The binder covers a long, mostly helical surface of the flagellar protein FlgN from Chitinibacteraceae, where nonpolar side chains lie among charged and polar ones. Every structure and binding effect described here is a model's prediction, and none is an experimental finding.

The target sequence, which may be one domain of the protein: MSEAGHAQLSALLIQLEATLAHFNELLAQEEEILVHSRIDLLPPLTADKLATSNQLDQQFQAFRAFAQFSGMPLSPAHVLDEALMRFDAGLGEQWHRIRDLSLVAKARNTSNGQLIDSRKHLNDRLFNELSQLRETPQLYGEDGRVRSTIGGQPFDKA

The starting binder, a 94-residue miniprotein: MKKKKKKKKKFKKKAKKFLDKLEKFIKKKDDDDDDDDDDDFFFELFQKRKNGDGDDDDDDSDDSGDDIFYTLRELNEALVEFIFSFFDAGDLEE

In silico complex, binder last:
């Protein structure tokens, strides 16, 4: 591998590690937001997750293209690890950190997915209960005149 | 694979549209001192109302982005499929 190729690989791994570390921070924030039901914070978090995931995708594609051009094995993972470590021990260690960050991010993302489902289920139940209470405010007002006025969405608003 | 790449591109487009809607909701809520109107904010987030019954036809940009939890779940699934699978030690073989 040329000196230019070595520098390109080093830059790719620096970007990957930094971006993946940032992504892990976003996933930790997502967990906090979901656990505390801070729904007002979800839009900026989602925007950051999307931007960071797009960066990861671009960096993945660049790394994959570099590996294909350089003849580096992309699979299985232990073969890639050994090839990088044999080529440059510092880059091999950096790749190990990148893989560890990815495994942590995957675990956090999986756990957050379960939180998302749980919060959605809970909010759906609350919405249904609130709608029923508003539609019949203590006395079941016979013909539901309030219901027709609201259009059915936010019953509590009348 | 081409199908996988197309699915990821479509997802990113939907997510961007959803983010625009969410920023609009947040800006609206922060507009006045309508703090007591958290119920309206929740209803807009969960507004799955009568399906496109009042709508004539669904464009390609459907309304799946009306539920922030649904969009977060789609992003969660896409991240597993497109991003993290690259780093999985055993999954790169396929």
């Amino acid at each position: 591998m040329s000196e230019a190729g070595h520098a390109q690989l080093s830059a790719l791994l620096i970007q990957l590690e930094a971006t993946l570390a940032h992504f892990n921070e976003l996933l930790a924030q997502e967990e906090e937001i979901l656990v505390h039901s801070r729904i007002d914070l979800l839009p900026p978090l989602t925007a950051d997750k999307l931007a960071t995931s797009n960066q990861l995708d671009q960096q993945f594609q660049a790394f994959r293209a570099f590996a294909q051009f350089s003849g580096m094995p992309l699979s299985p993972a232990h073969v890639l690890d050994e090839a990088l470590m044999r080529f440059d021990a510092g880059l091999g260690e950096q790749w190990h950190r990148i893989r560890d960050l990815s495994l942590v991010a995957k675990a956090r993302n999986t756990s957050n997915g379960q939180l998302i489902d749980s919060r959605k289920h809970l909010n759906d139940r609350l919405f249904n209960e609130l709608s029923q209470l508003r539609e019949t405010p203590q006395l079941y007002g016979e013909d539901g005149r309030v219901r027709s006025t609201i259009g059915g969405q936010p019953f509590d608003k009348a | 694979m081409k199908k996988k790449k197309k699915k990821k591109k479509k997802f990113k487009k939907k997510a961007k549209k959803f983010l625009d809607k969410l920023e609009k909701f947040i800006k609206k809520k922060d507009d006045d001192d309508d703090d007591d109107d958290d119920d309206d904010f929740f209803f807009e987030l969960f507004q799955k109302r009568k399906n496109g019954d009042g709508d004539d036809d669904d464009d390609d940009s459907d309304d799946s982005g009306d539920d922030i939890f649904y969009t977060l779940r789609e992003l969660n699934e896409a991240l597993v499929e497109f991003i993290f699978s690259f780093f999985d030690a055993g999954d790169l073989e396929e």

Each step makes a pair of edits to the working design, the best binder so far, and is judged against it.

## Step 1: I26V and E93D

What are I26V and E93D predicted to do to binding? Nothing notable; it holds steady.

Ile26, in the binder's first helix, rests against the target's Pro43. Valine is one carbon smaller but keeps that contact, which suggests that the extra carbon is dispensable. In a binder loop, Glu93 has no lasting partner, and Asp93 only grazes the target's Arg64 and Ser75. Neither edit is kept.

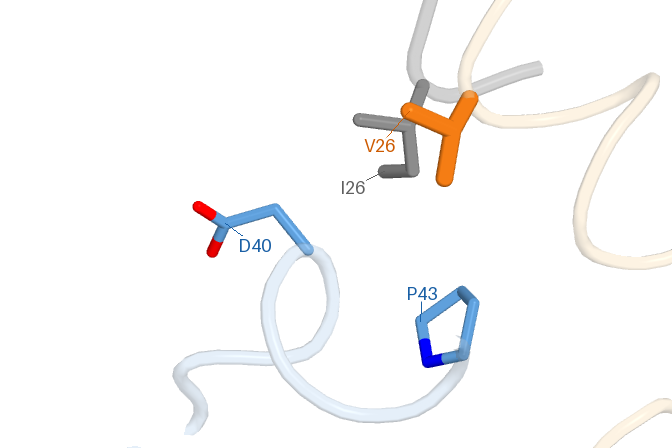
I26V beside the target's Asp40 and Pro43, with the old side chain in gray, the new one in orange and target residues in blue. The close-ups each come from a single predicted structure, whose polar contacts are dashed; only those that persist from model to model count as bonds in the text.

## Step 2: R49Y and F69M

Would the binder be expected to bind better or worse after R49Y and F69M? Worse.

Phe69, in the binder's fourth helix, lies against the target's Ile39, Ile116, Arg119 and Lys120. A flat ring suits both the isoleucines and the carbon stems of the basic residues, and flexible methionine may fill that space less well. The binder's Arg49, in a loop, has no regular contact to lose. The variant cannot be placed reliably on the target, so blaming F69M is only an inference. Both edits are dropped.

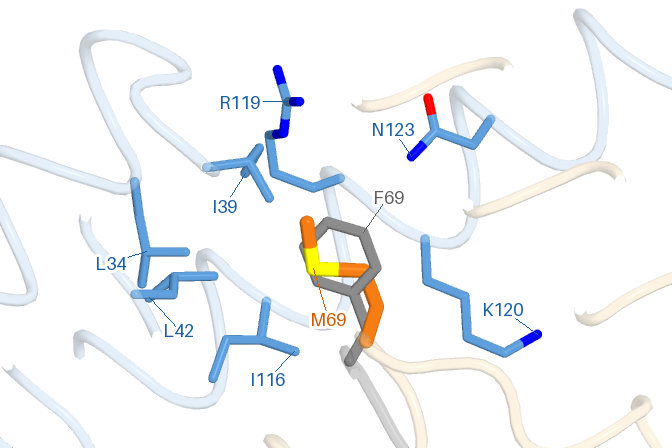
F69M among target residues including Ile39, Ile116, Arg119 and Lys120.

## Step 3: R49H and L79R

Which is predicted to bind more tightly, the variant with R49H and L79R or the working design? The working design.

The binder's Leu79, in the fourth helix, makes a nonpolar contact with the target's Phe23. Arginine would bring a positive charge to that spot, near the target's Lys49, which is plausibly costly. The variant's position is too uncertain to confirm this, and the binder's Arg49 is replaced here as in step 2, so its loss may also matter. The pair is set aside.

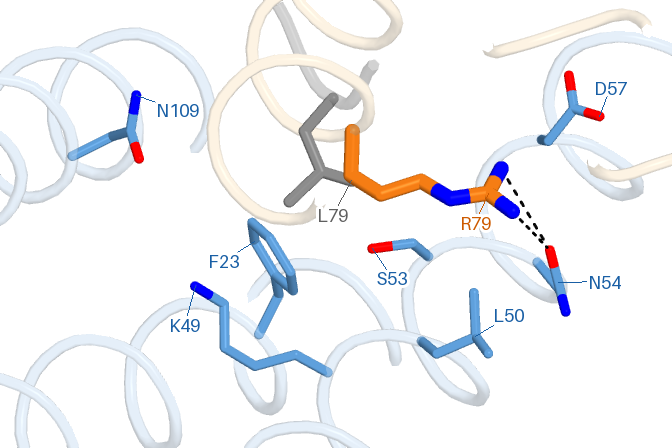
L79R with target residues including Phe23, Lys49, Leu50 and Ser53.

## Step 4: K8R and F41Y

Is the variant with K8R and F41Y predicted to gain or lose affinity? It gains affinity.

Lys8, in the binder's first helix, forms a salt bridge with the target's Asp57. Arginine preserves it, with a broad charged tip well suited to a carboxylate. Binder position 41 has no stable contact with either side chain.

The binder also shifts. Its Phe11 reaches the target's Leu50 and Ser53, and its Phe43 reaches Leu130. Meanwhile the binder's Lys12 loses its bridge to Asp57, and its Leu72 leaves the target's Leu42 and Thr46. The gain may come from this new seating, and neither edit can be credited alone. Both enter the working design.

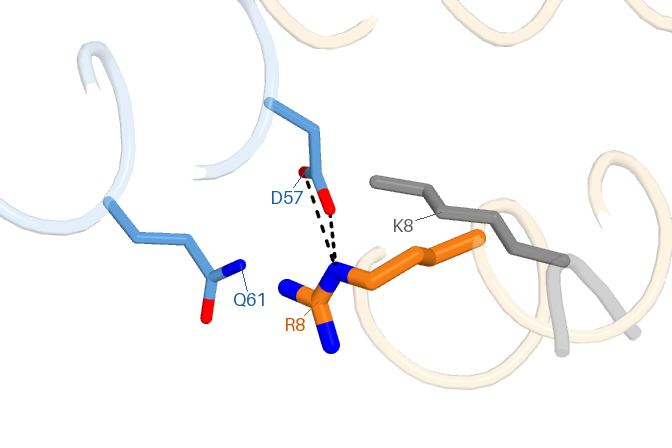
K8R beside the target's Asp57 and Gln61.

## Step 5: F87L and D91E

What effect do F87L and D91E have on predicted binding? They weaken it.

The binder's Phe87, late in the fourth helix, touches the target's Ser102, close to Trp95 and Ile98. Leucine is also nonpolar but offers less surface. Asp91, in the following binder loop, only brushes the target's Ala77 and Arg99, and glutamate retains its charge. Losing the ring seems the likelier cause, though the variant yields no trustworthy arrangement in which to check. Neither edit is kept.

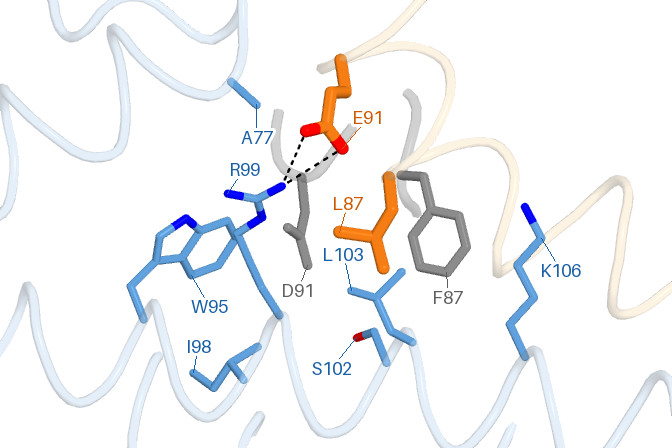
F87L and D91E with target residues including Ala77, Trp95, Ile98, Arg99 and Ser102.

## Step 6: L22Y and D59K

Should binding be better or worse after L22Y and D59K? Much better, according to the model.

Leu22, in the binder's first helix, sits against the target's Pro43, whereas Tyr22 only skims it. Binder position 59, in a loop, has no persistent partner with either charge. The new contacts arise elsewhere: the binder's Phe18 and Phe25 meet Pro43, and its Leu45 meets the target's Ile39.

Aromatic rings stack well on proline, so the benefit may be indirect, through better placement of neighboring side chains. The edited residues' own contacts do not explain it. Both edits are carried forward.

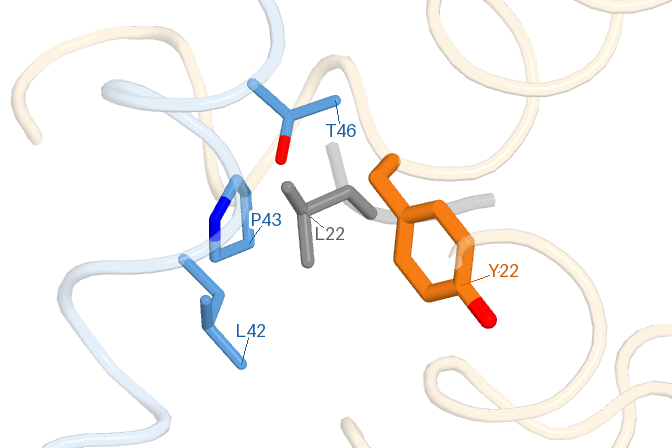
L22Y near the target's Leu42, Pro43 and Thr46.

## Step 7: M1N and A15V

Between the variant with M1N and A15V and the working design, which is modelled as the tighter binder? The working design, by a wide margin.

The binder's first residue has no settled contact before or after. Its Ala15, in the first helix, touches the target's Leu50, and so does valine. Elsewhere the binder's Phe11 loses the target's Ser53 and its Phe25 loses Pro43, although its Phe87 gains Arg99.

Valine is branched, bulkier and less favorable in a helix, so it may disturb a close fit that alanine allows. The edits are discarded.

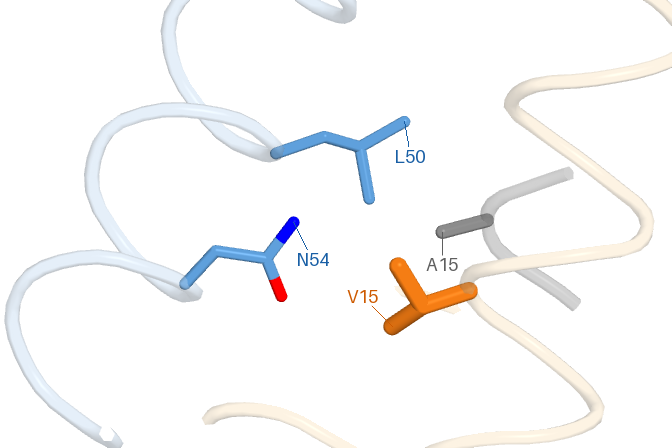
A15V next to the target's Leu50 and Asn54.

## Step 8: F82A and D91F

Does predicted affinity rise or fall with F82A and D91F? It falls sharply.

The binder's Phe82, in the fourth helix, lies against the target's Asp57, and alanine removes the whole ring. In the working design, the binder's Asp91 now touches the target's Ala77 and forms a salt bridge with Arg99, which phenylalanine cannot do. Either loss could matter, and the model finds no dependable placement for the variant. The working design is unchanged.

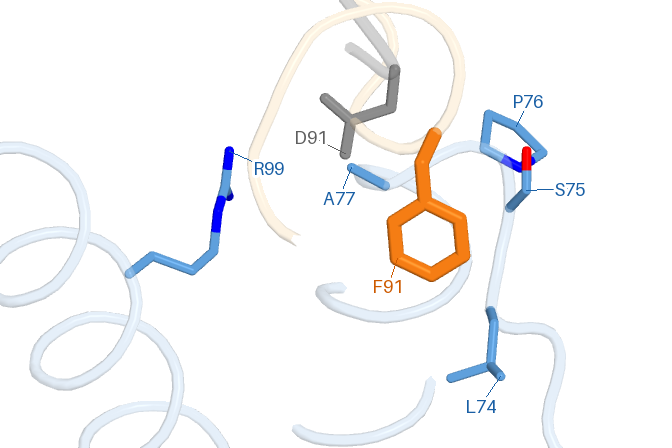
D91F with target residues including Pro76, Ala77 and Arg99.

## Step 9: R8N and F18Y

What are R8N and F18Y expected to do to binding? They weaken it greatly.

Both lie in the binder's first helix. Arg8 pairs with the target's Asp57, and short, neutral asparagine cannot supply that salt bridge. Phe18 rests on the target's Pro43 and Thr46, where tyrosine adds a hydroxyl that needs room and a hydrogen-bond partner. How the variant sits is unresolved, so both explanations remain possible. Neither edit is adopted.

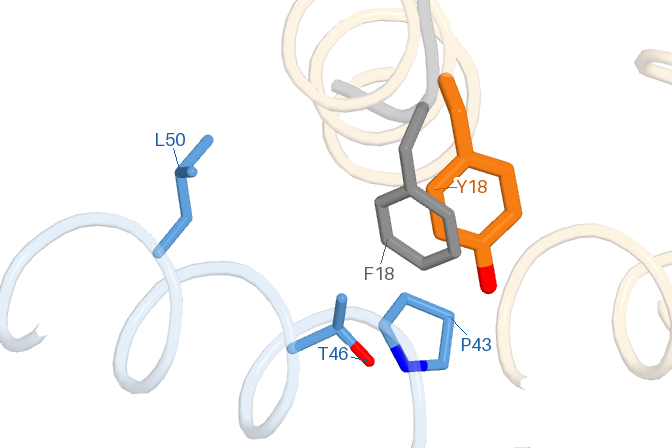
F18Y near the target's Pro43, Thr46 and Leu50.

## Step 10: L79F and F86L

Would the binder bind better or worse after L79F and F86L? Better, the model predicts.

These edits move an aromatic ring along the binder's fourth helix. Leu79 touches the target's Phe23, while Phe79 also reaches Lys49, Leu50 and Ser53. Leu86 keeps Phe86's contact with the target's Phe60 but gives up Arg64. Farther away, the binder's Phe42 meets the target's Asp40, and its Phe46 trades packing against Asn123 for a backbone hydrogen bond to it.

Together with the arginine of step 3, this suggests that position 79 suits a large nonpolar group, although F86L may share the credit. Both edits join the working design.

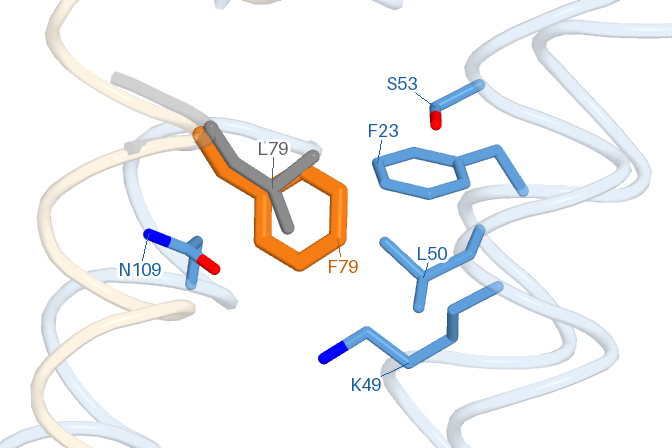
L79F with target residues including Phe23, Lys49, Leu50 and Ser53.

## Step 11: F82W and F87L

Which should hold the target more tightly, the variant with F82W and F87L or the working design? The working design, by far, in the prediction.

In place of Phe82's contact with the target's Asp57, the binder's Trp82 hydrogen-bonds to Asp57 and spreads over Phe23, Ser53 and Leu56. The binder's Leu87 keeps the target's Trp95 and Ser102 and adds Phe60, but loses Leu16 and Ile98, which Phe87 reaches.

The binder shifts as well. Its Lys12 gains contacts, including a hydrogen bond to the target's Asn54, but its Ile26, Leu72 and Leu75 lose the target's Ala47, Thr46 and Leu50, respectively. Tryptophan's local gains may come at the expense of the wider fit, and F87L again appears in a poorer variant. Both edits are dropped.

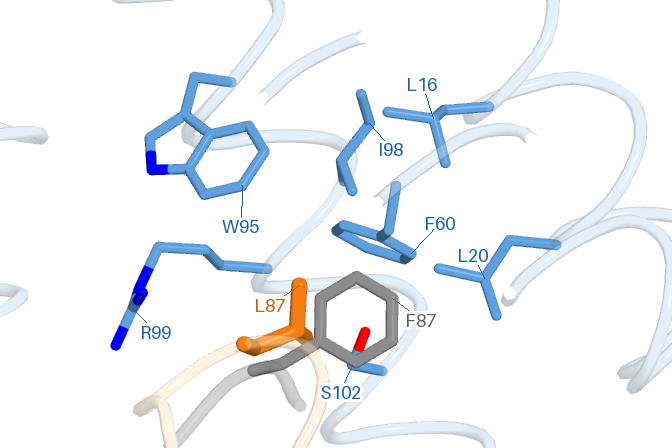
F87L among target residues including Leu16, Phe60, Trp95, Ile98 and Ser102.

## Step 12: D40N and A89P

Does the variant with D40N and A89P gain or lose affinity? Neither; predicted affinity is about the same.

Binder position 40 has no lasting contact as aspartate or asparagine. The binder's Ala89, in a loop, lightly touches the target's Pro76, Ala77 and His78, while Pro89 leans on Arg99 instead.

The binder's Lys12 gains a hydrogen bond to the target's Asn54, and its Phe69 gains Ile116. However, its Phe42 leaves the target's Asp40 and its Asp88 loses a salt bridge to Lys106. These changes seem to cancel, and the working design stays as it is.

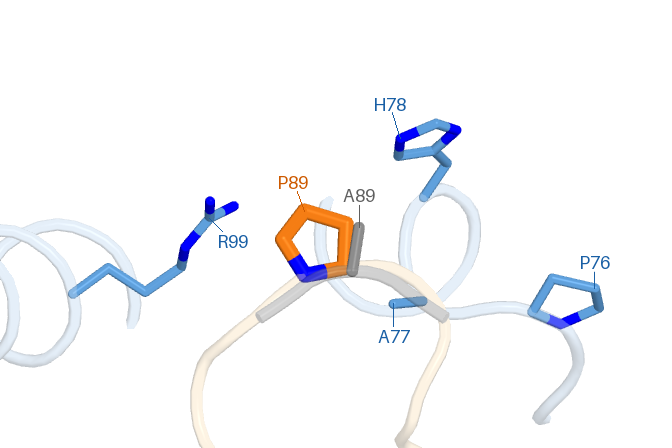
A89P with the target's Pro76, Ala77, His78 and Arg99.

## Step 13: Y22W and F46L

What do Y22W and F46L do to modelled binding? They weaken it considerably.

The binder's Trp22 reaches the target's Ile39, Asp40 and Pro43, where Tyr22 only skims Pro43. In the binder's second helix, Phe46 touches the target's Ile39 and Phe127 and makes the backbone hydrogen bond to Asn123. Leu46 merely rests against Asn123.

The binder moves, bringing its Arg73 and Asn76 onto the target's Ile116 but parting its Phe25 from Pro43 and its Ile26 from Ala47. Tryptophan may crowd out its neighbors, or leucine may be too small to span its site. Neither edit is kept.

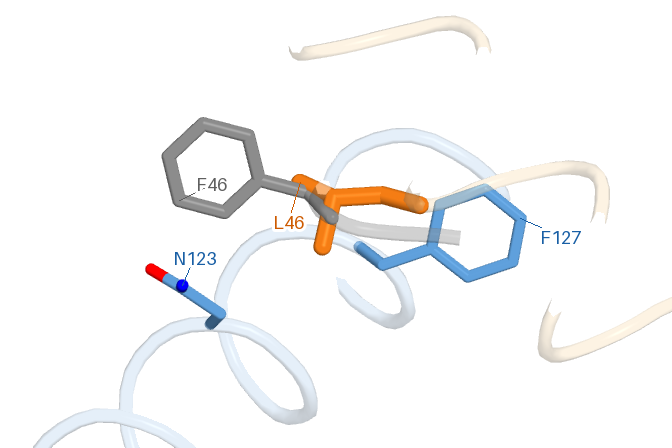
F46L near the target's Asn123 and Phe127, with the old binder overlaid on the new pose.

## Step 14: A15V and F82W

Is binding expected to be better or worse after A15V and F82W? Much worse.

The binder's Val15 retains alanine's contact with the target's Leu50. Its Trp82 again extends beyond Phe82's reach, to the target's Phe23, Ser53 and Leu56, and hydrogen-bonds to Asp57. The binder shifts and, despite some new contacts, loses the hydrogen bond from its Phe46 to the target's Asn123 and the bridge from its Asp88 to Lys106.

Each edit has already appeared in a much poorer variant with a different partner. That fits the idea that extra bulk at these positions unseats the binder, though neither is tested alone. Both are discarded.

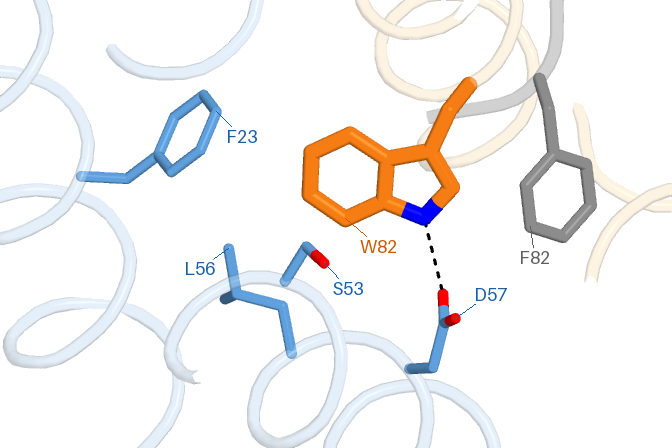
F82W with the target's Phe23, Ser53, Leu56 and Asp57.

## Step 15: D62L and A89P

Compared with the working design, does the variant with D62L and A89P bind more tightly? No, the working design is predicted to be tighter.

Position 62, in the binder's third helix, has no steady partner before or after. The binder's Pro89 loses alanine's light contacts and this time does not settle on the target's Arg99. The binder shifts, with its Lys12 gaining the target's Leu50 and Asn54, while its Leu19 loses Leu50 and its Ile26 loses Ala47.

Since A89P is tolerated in step 12, D62L or the combination is suspect, but the contacts do not show why the binder moves. The edits are not kept.

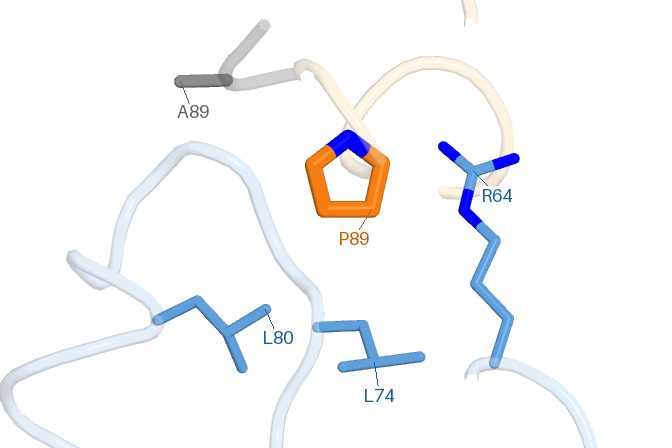
A89P with the target's Arg64, Leu74 and Leu80, with the old binder overlaid on the new pose.

## What FlgN wants from a binder

The best design is the one from step 10, carrying K8R, L22Y, F41Y, D59K, L79F and F86L. It is predicted to bind far better than the starting binder, and its interface is modelled with confidence.

Its sequence: MKKKKKKRKKFKKKAKKFLDKYEKFIKKKDDDDDDDDDDDYFFELFQKRKNGDGDDDDKDSDDSGDDIFYTLRELNEAFVEFIFSLFDAGDLEE

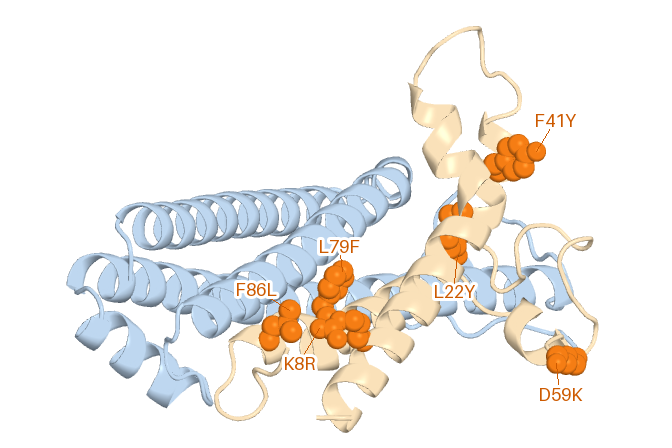
The final complex, with the target in pale blue, the binder in pale orange and side chains that differ from the start as orange spheres.

The predictions favor a long nonpolar interface built largely from phenylalanines, though paired edits leave individual contributions uncertain. In the binder's fourth helix, Phe69 covers the target's Ile39, Arg119 and Lys120, Phe79 spans Phe23 and Leu50, and Phe87 sits among Leu16, Trp95 and Ile98. Leucine suffices at binder position 86, against the target's Phe60. From the other helices, the binder's Phe18 and Phe25 gather at the target's Pro43, with Tyr22 at the edge, and its Phe46 links Ile39 and Phe127.

Polar partners complete the modelled fit. A positive side chain at binder position 8 meets the target's Asp57, and the binder's Asp67, Arg73 and Asp88 pair with the target's Lys120, Asp117 and Lys106, respectively. The binder's Asn76 hydrogen-bonds to the target's Asn109.

The predictions also favor a small alanine at binder position 15 and phenylalanine at 82. They argue against a positive charge at 79, a short neutral residue at 8, and smaller replacements for the rings at 46, 69, 82 and 87. Tryptophan at 22 or 82 is also best avoided, since it touches more of the target locally but appears only in variants where the binder shifts and is predicted to bind much less well.